Scientist: The target is a bacterial dihydrofolate reductase, with this sequence: MNPTISIIAAISKNRVIGNNNKLLWHIREDFARFKKITSGHPVIMGRKTFESIGKPLSNRTNIIITHDVNYKTEGCLVVHSLKEAIEIAKGKEIFIIGGGQIYKQAIALADKLYLTVIKKDFTGDTYFPDYSRFKKVIYQKDGKSGDLEYTFLELTT

The starting design is a 69-residue minibinder: MTLEEFERLSVEDAARELERILEGAEERLGVPINKERGREIIELYAEWAREGLVTTRQMAAGVIMWIEL

How does it sit on the target?

Colleague: The prediction finds no placement it can trust. Every structure and effect we discuss comes from computer modelling of the interface, not from measurement.

Scientist: How does L29V, in the binder's second helix, alter the interaction?

Colleague: It greatly enhances the predicted interaction, so this mutant becomes the incumbent. The shorter, branched V29 only grazes target S58, too little to explain the gain. It may help the binder settle into a pose.

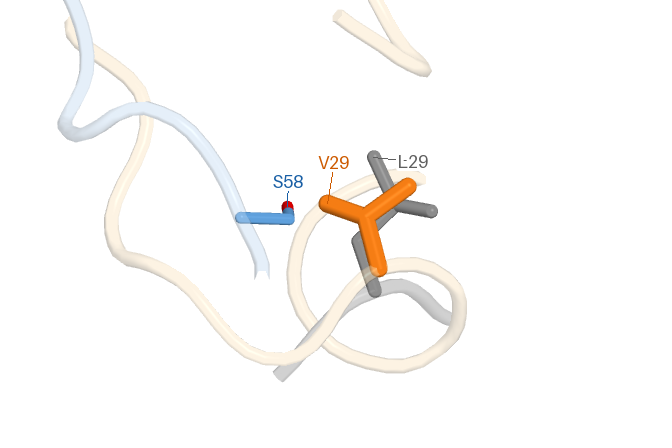
L29V beside target S58, with the old side chain gray, the new one orange and target residues blue. Only one of the repeated predictions is pictured each time, with dashes for its possible hydrogen bonds; the text counts only contacts that most of the models share.

Scientist: Do T56V and M65D, both in the fourth helix, hurt or help?

Colleague: They help predicted binding, and both carry forward. Position 56 makes no lasting contact either way. M65 lay against target R28 and F31; D65 keeps both, reaches H26 and forms a salt bridge with R28. Binder V29 gains a backbone hydrogen bond to S58 and A61 meets R28, while W48 leaves H26. The charge pairing is a plausible cause, though neither substitution is tested alone.

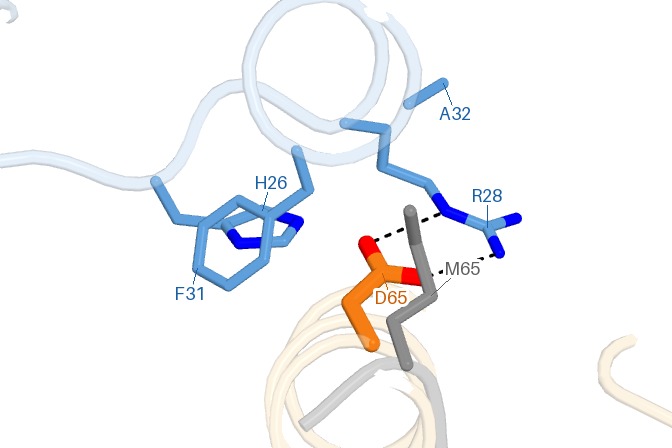
M65D with target H26, R28, F31 and A32.

Scientist: How does the N34A and G62R mutant stack up against the incumbent?

Colleague: Far behind in the prediction, with no reliable pose. The binder's loop residue N34 rested on target G54, hydrogen bonding backbone to backbone, and G62 in the fourth helix brushed H26. Alanine could change the loop's shape, or arginine could crowd a spot that held no side chain.

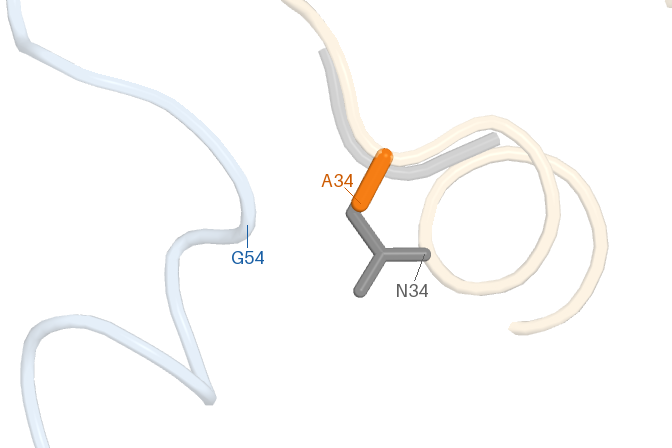
N34A with target G54.

Scientist: What do I33P and A61V do to binding?

Colleague: They are predicted to impair it severely, and the placement becomes uncertain. I33, in that same loop, lay against target K55, and A61, in the fourth helix, against R28. Proline restricts the backbone and valine suits helices less than alanine, so either could be responsible.

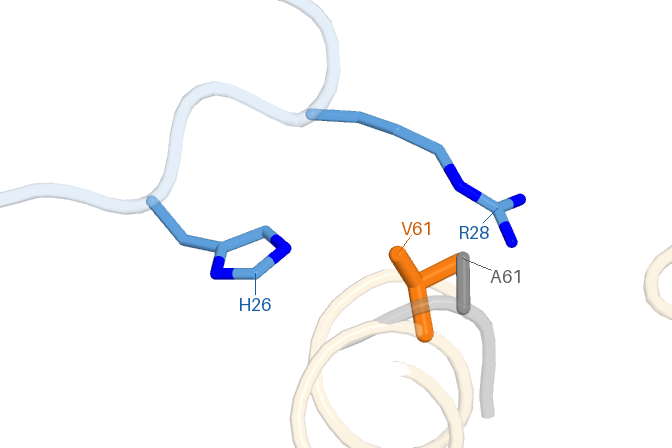
A61V with target H26 and R28.

Scientist: With L3I and Y45S, is the binder stronger or weaker?

Colleague: Much weaker, as modelled. Position 3, in the first helix, skims target R28 either way. Y45, in the third helix, covered target L23 and H26 and hydrogen bonded to H26, whereas serine holds no steady contact. Binder W48 also loses L24, and D65 its packing on H26. Losing the ring's reach is the likelier cause.

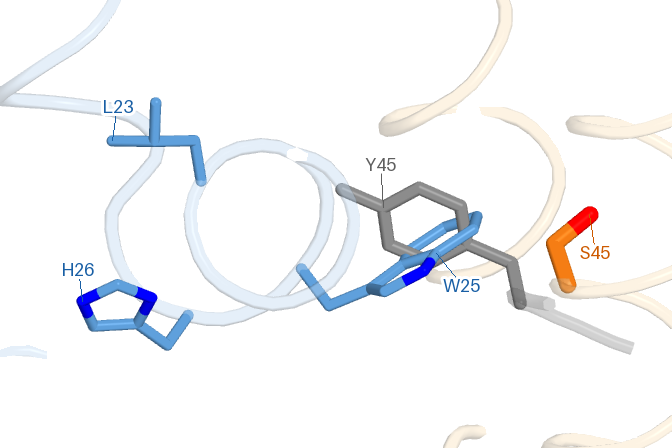
Y45S with target L23, W25 and H26.

Scientist: How do W48Q and A61E change the interaction?

Colleague: They enhance it in the prediction, giving a new incumbent. W48, in the third helix, spread over target L23, L24 and W25. Q48 touches only L23, but hydrogen bonds to its backbone. E61 rests on R28 as alanine did, now placing negative charge near that arginine, though without a salt bridge. Either could account for the gain.

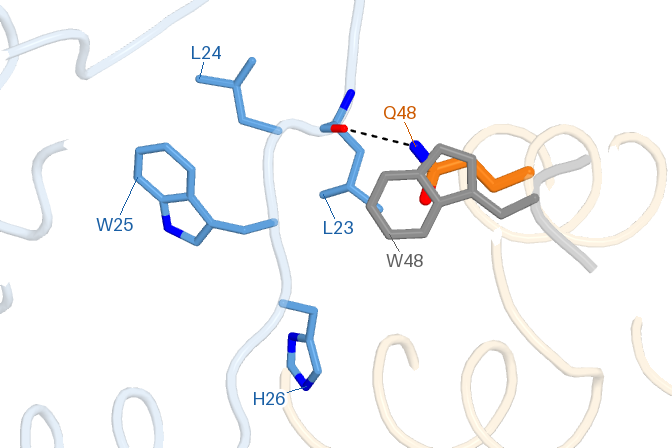
W48Q with target L23, L24, W25 and H26.

Scientist: Do E61Y and D65F help or hurt?

Colleague: They hurt predicted binding badly. Y61 still leans on target R28, but F65 shifts to F31, A32 and K35, giving up the salt bridge to R28 and a hydrogen bond to H26. Binder V29 and V31 lose S58, while L69 leaves F31 and gains a backbone bond to S58. Aromatic rings seem a poor trade for two acids beside an arginine.

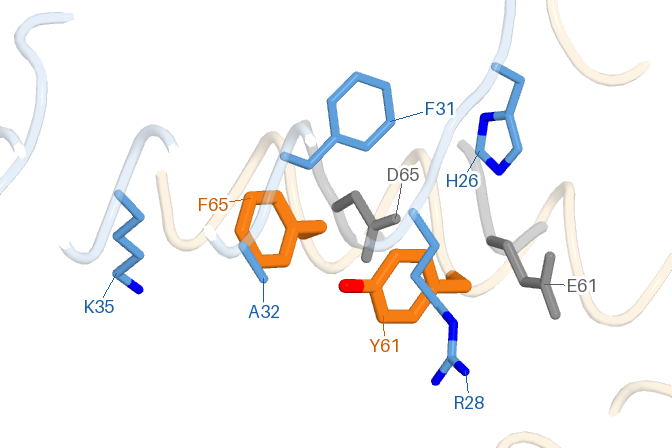
D65F and E61Y with target H26, R28, F31, A32 and K35.

Scientist: Where does I33R stand against the incumbent?

Colleague: It is computed to fall far behind. R33 still lies against target K55, but brings positive charge close to positive charge. The binder's V29 and V31 lose S58, and P32 loses P56. Repulsion probably unseats this stretch of the binder.

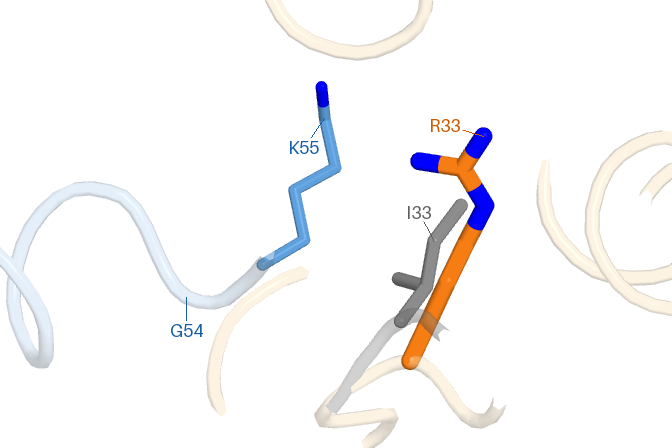
I33R with target G54 and K55.

Scientist: What is the effect of V29L with W66F?

Colleague: Modelled binding is heavily impaired. Restoring L29 replaces the backbone bond to target S58 with glancing contacts on K55 and S58, and binder V31 loses S58 too. W66, in the fourth helix, hydrogen bonded to the backbone of target I53, lay against K55 and bonded to it through its own backbone. F66, which lacks tryptophan's ring NH, moves to F31 instead. Both substitutions may contribute.

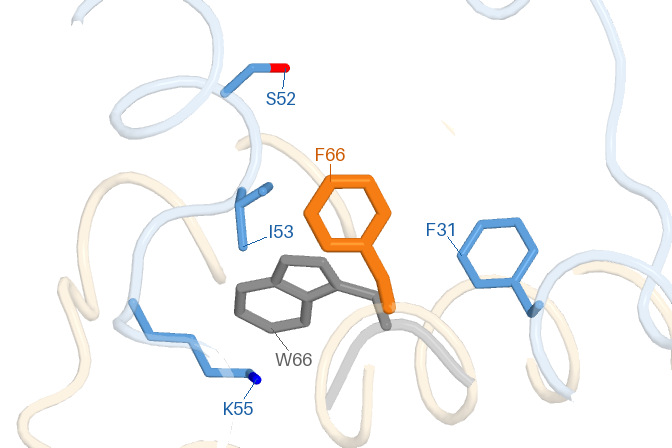
W66F with target F31, S52, I53 and K55.

Scientist: Do R37I and E68D make a stronger binder or a weaker one?

Colleague: A weaker one, by prediction. R37, in the third helix, hydrogen bonded to both the side chain and backbone of target S52, and touched S52 and G54. Isoleucine keeps only the G54 contact. Near the binder's end, D68 retains E68's backbone bond to target K35, so suspicion falls on position 37.

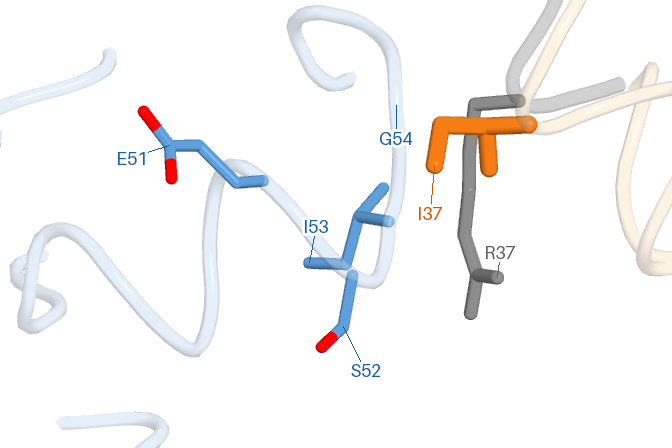
R37I with target E51, S52, I53 and G54.

Scientist: How do I33F and L69N affect the interaction?

Colleague: The computed interaction is diminished. F33 stays on target K55. The terminal L69 nestled against target F31, F34 and L57, with a backbone bond to R60. N69 loses F34 but adds hydrogen bonds to K55, S58 and R60. Meanwhile binder V29 loses its S58 bond, Q48 its L23 bond, and D65 its packing on R28. Extra polar bonds may not repay putting an amide in a greasy patch, though F33 could share the blame.

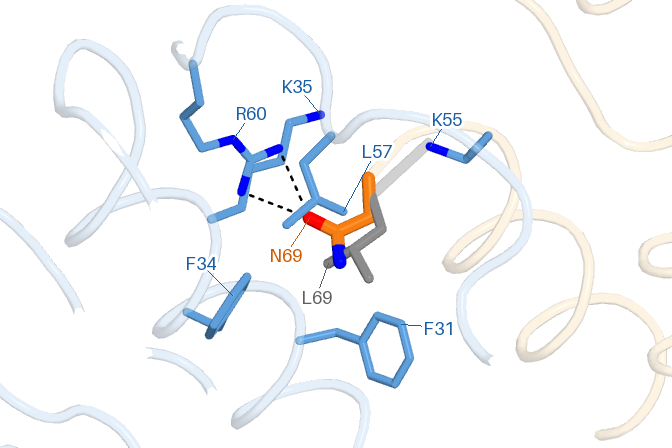
L69N with target F31, F34, K35, K55, L57 and R60.

Scientist: Does L69V hurt or help?

Colleague: Neither: predicted binding is about level, and the incumbent stays. V69 keeps target F31, F34 and the backbone bond to R60, but loses L57, and binder V29's bond to S58 goes too. A smaller hydrophobic side chain apparently suffices, and that S58 bond looks dispensable here.

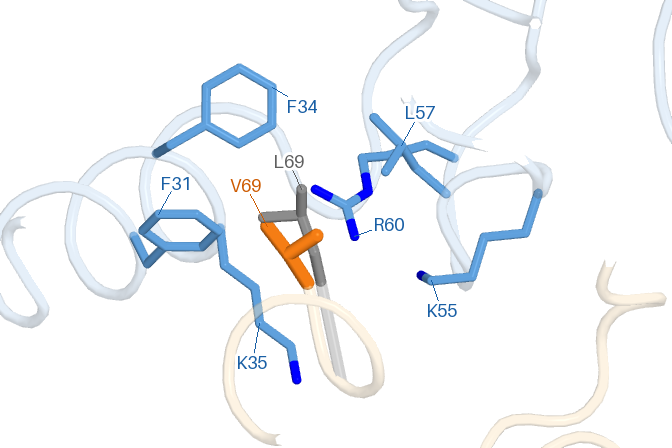
L69V with target F31, F34, K35, K55, L57 and R60.

Scientist: How does I33F with W66F compare with the incumbent?

Colleague: It trails by a long way in the model. F33 holds target K55, but F66 again abandons I53 and K55 for F31, and binder R37 loses a hydrogen bond to S52. The same shift appears with V29 intact, which points toward the missing tryptophan without isolating it.

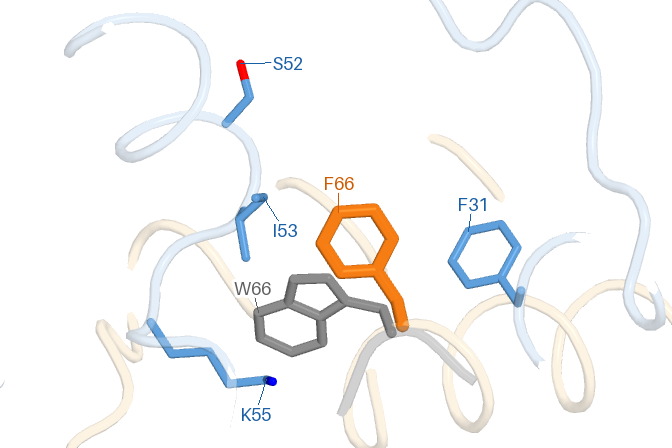
W66F with target F31, S52, I53 and K55.

Scientist: What do I41V and E61D do?

Colleague: They impair predicted binding. I41, in the third helix, just reached target S52 and I53, and valine falls short. D61 stays on R28 and even gains a salt bridge. The contacts don't readily explain the decline; trimming I41 might loosen the binder's own packing.

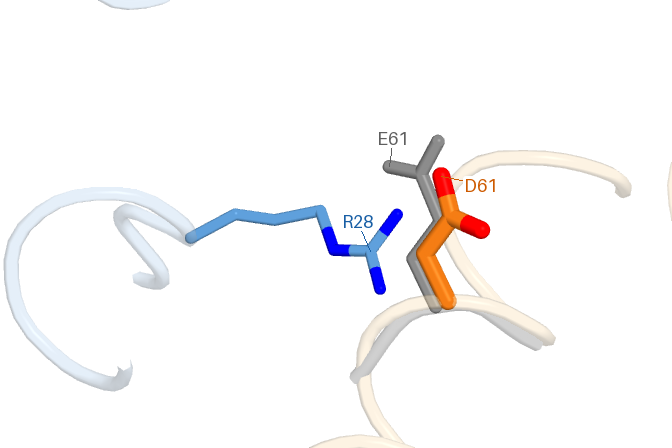
E61D with target R28.

Scientist: Is the V31W and W66L mutant stronger or weaker?

Colleague: It is expected to be far weaker, and it has no dependable pose. The binder's loop residue V31 fitted against target P56 and S58, where tryptophan may be too bulky. Leucine at 66, meanwhile, has no side-chain donor for the backbone of target I53.

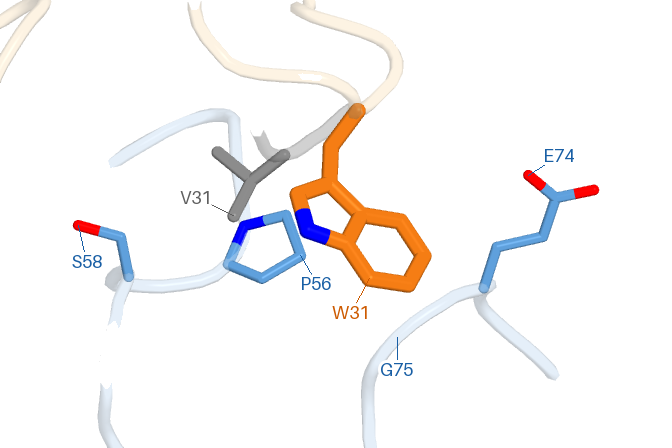
V31W with target P56, S58, E74 and G75.

Scientist: What happens to the interaction with V31L and I67M?

Colleague: It is diminished in the prediction. L31 keeps target S58 but loses P56, and the hydrogen bonds from binder V29 to S58 and Q48 to L23 disappear. M67, in the fourth helix, preserves I67's backbone bond to K55. That suggests leucine fits the target's loop less well than valine.

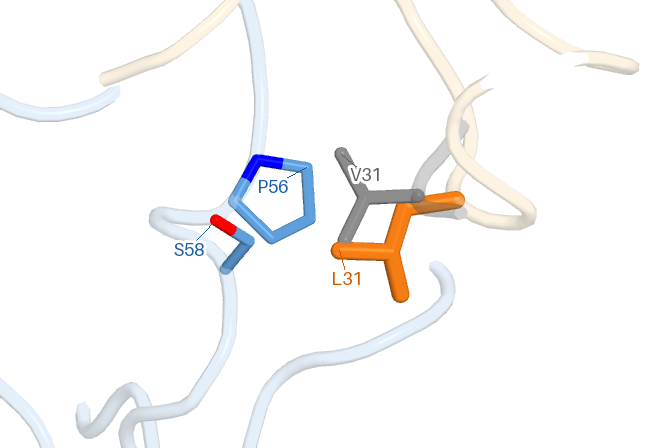
V31L with target P56 and S58.

Scientist: Do V31A and W66F help or hurt?

Colleague: They hurt greatly, as computed. A31 makes no lasting contact, presumably being too short, and binder V29 loses its S58 bond. F66 once more leaves target I53 and K55 for F31. Every mutant replacing W66 fares far worse, though each carries a second substitution.

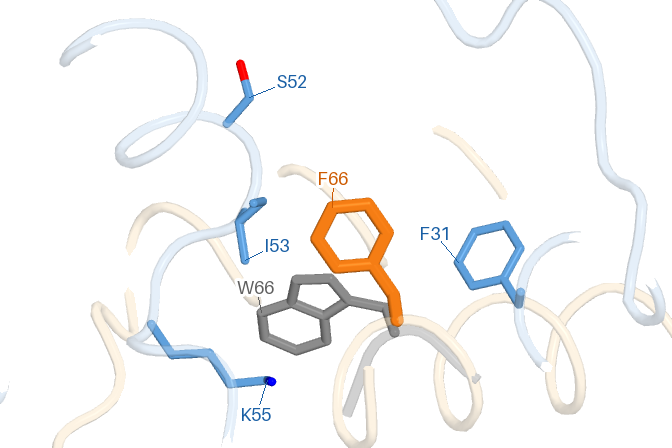
W66F with target F31, S52, I53 and K55.

Scientist: How does Q48F with D65N measure up?

Colleague: It is predicted to lag far behind the incumbent. F48 covers target L23, L24 and W25, as tryptophan did, but loses the hydrogen bond to L23. N65 has nearly aspartate's shape without its charge, and keeps only F31, losing H26 and R28. Binder W66 also lets go of K55, and V29 of its S58 bond. This fits a need for negative charge at 65, though F48 may add to the loss.

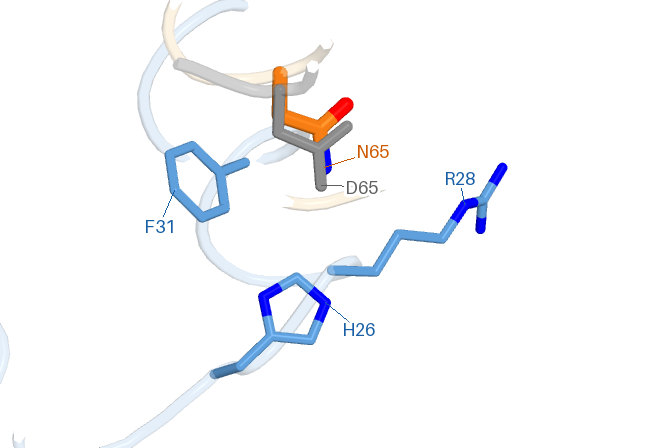
D65N with target H26, R28 and F31.

Scientist: What does R37K do to binding?

Colleague: It sharply impairs predicted binding. K37 keeps the charge and still touches target S52 and G54, but both hydrogen bonds to S52 vanish, as does binder Q48's bond to L23. Isoleucine lost the S52 bonds too, so arginine's branched array of donors seems to matter. The contacts don't explain why lysine fares worse than the isoleucine mutant.

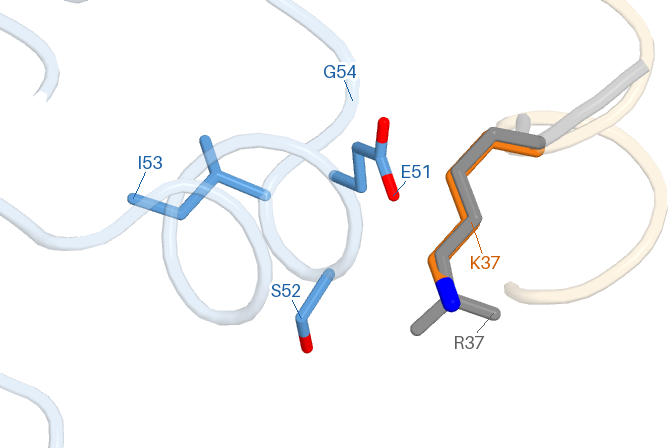
R37K with target E51, S52, I53 and G54.

Scientist: Which design is best overall?

Colleague: The one carrying L29V, W48Q, T56V, A61E and M65D. It is predicted to bind far better than the start, with a confidently modelled interface. Its sequence is: MTLEEFERLSVEDAARELERILEGAEERVGVPINKERGREIIELYAEQAREGLVTVRQMAEGVIDWIEL

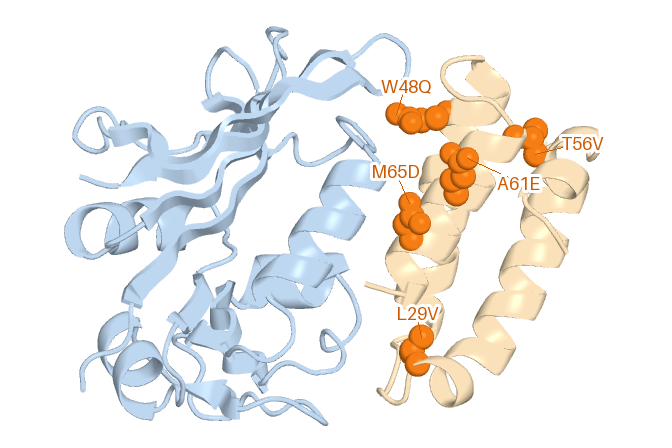
The final complex, with the target pale blue, the binder pale orange and side chains that differ from the start as orange spheres.

Scientist: So what does this target want from a binder?

Colleague: Along the target's stretch from S52 to S58, the predictions favor valine at binder positions 29 and 31, uncharged isoleucine at 33 against K55, arginine at 37 bonding to S52, and tryptophan at 66 bonding to the backbone of I53. Binder N34, I67 and E68 add backbone hydrogen bonds.

Around target L23, H26 and R28, they favor tyrosine at 45, glutamine at 48, glutamate at 61 and aspartate at 65. The patch at target F31 and F34 suits a hydrophobic residue at 69, either leucine or valine. Many of these preferences rest on paired substitutions, so they are less certain than those at 29, 33 and 37.

The predictions argue against positive charge beside target K55, lysine in place of binder R37, removing the charge at 65, shrinking Y45 or W66, and resizing V31. Nor do they reward added hydrogen bonds or salt bridges when the fit elsewhere suffers.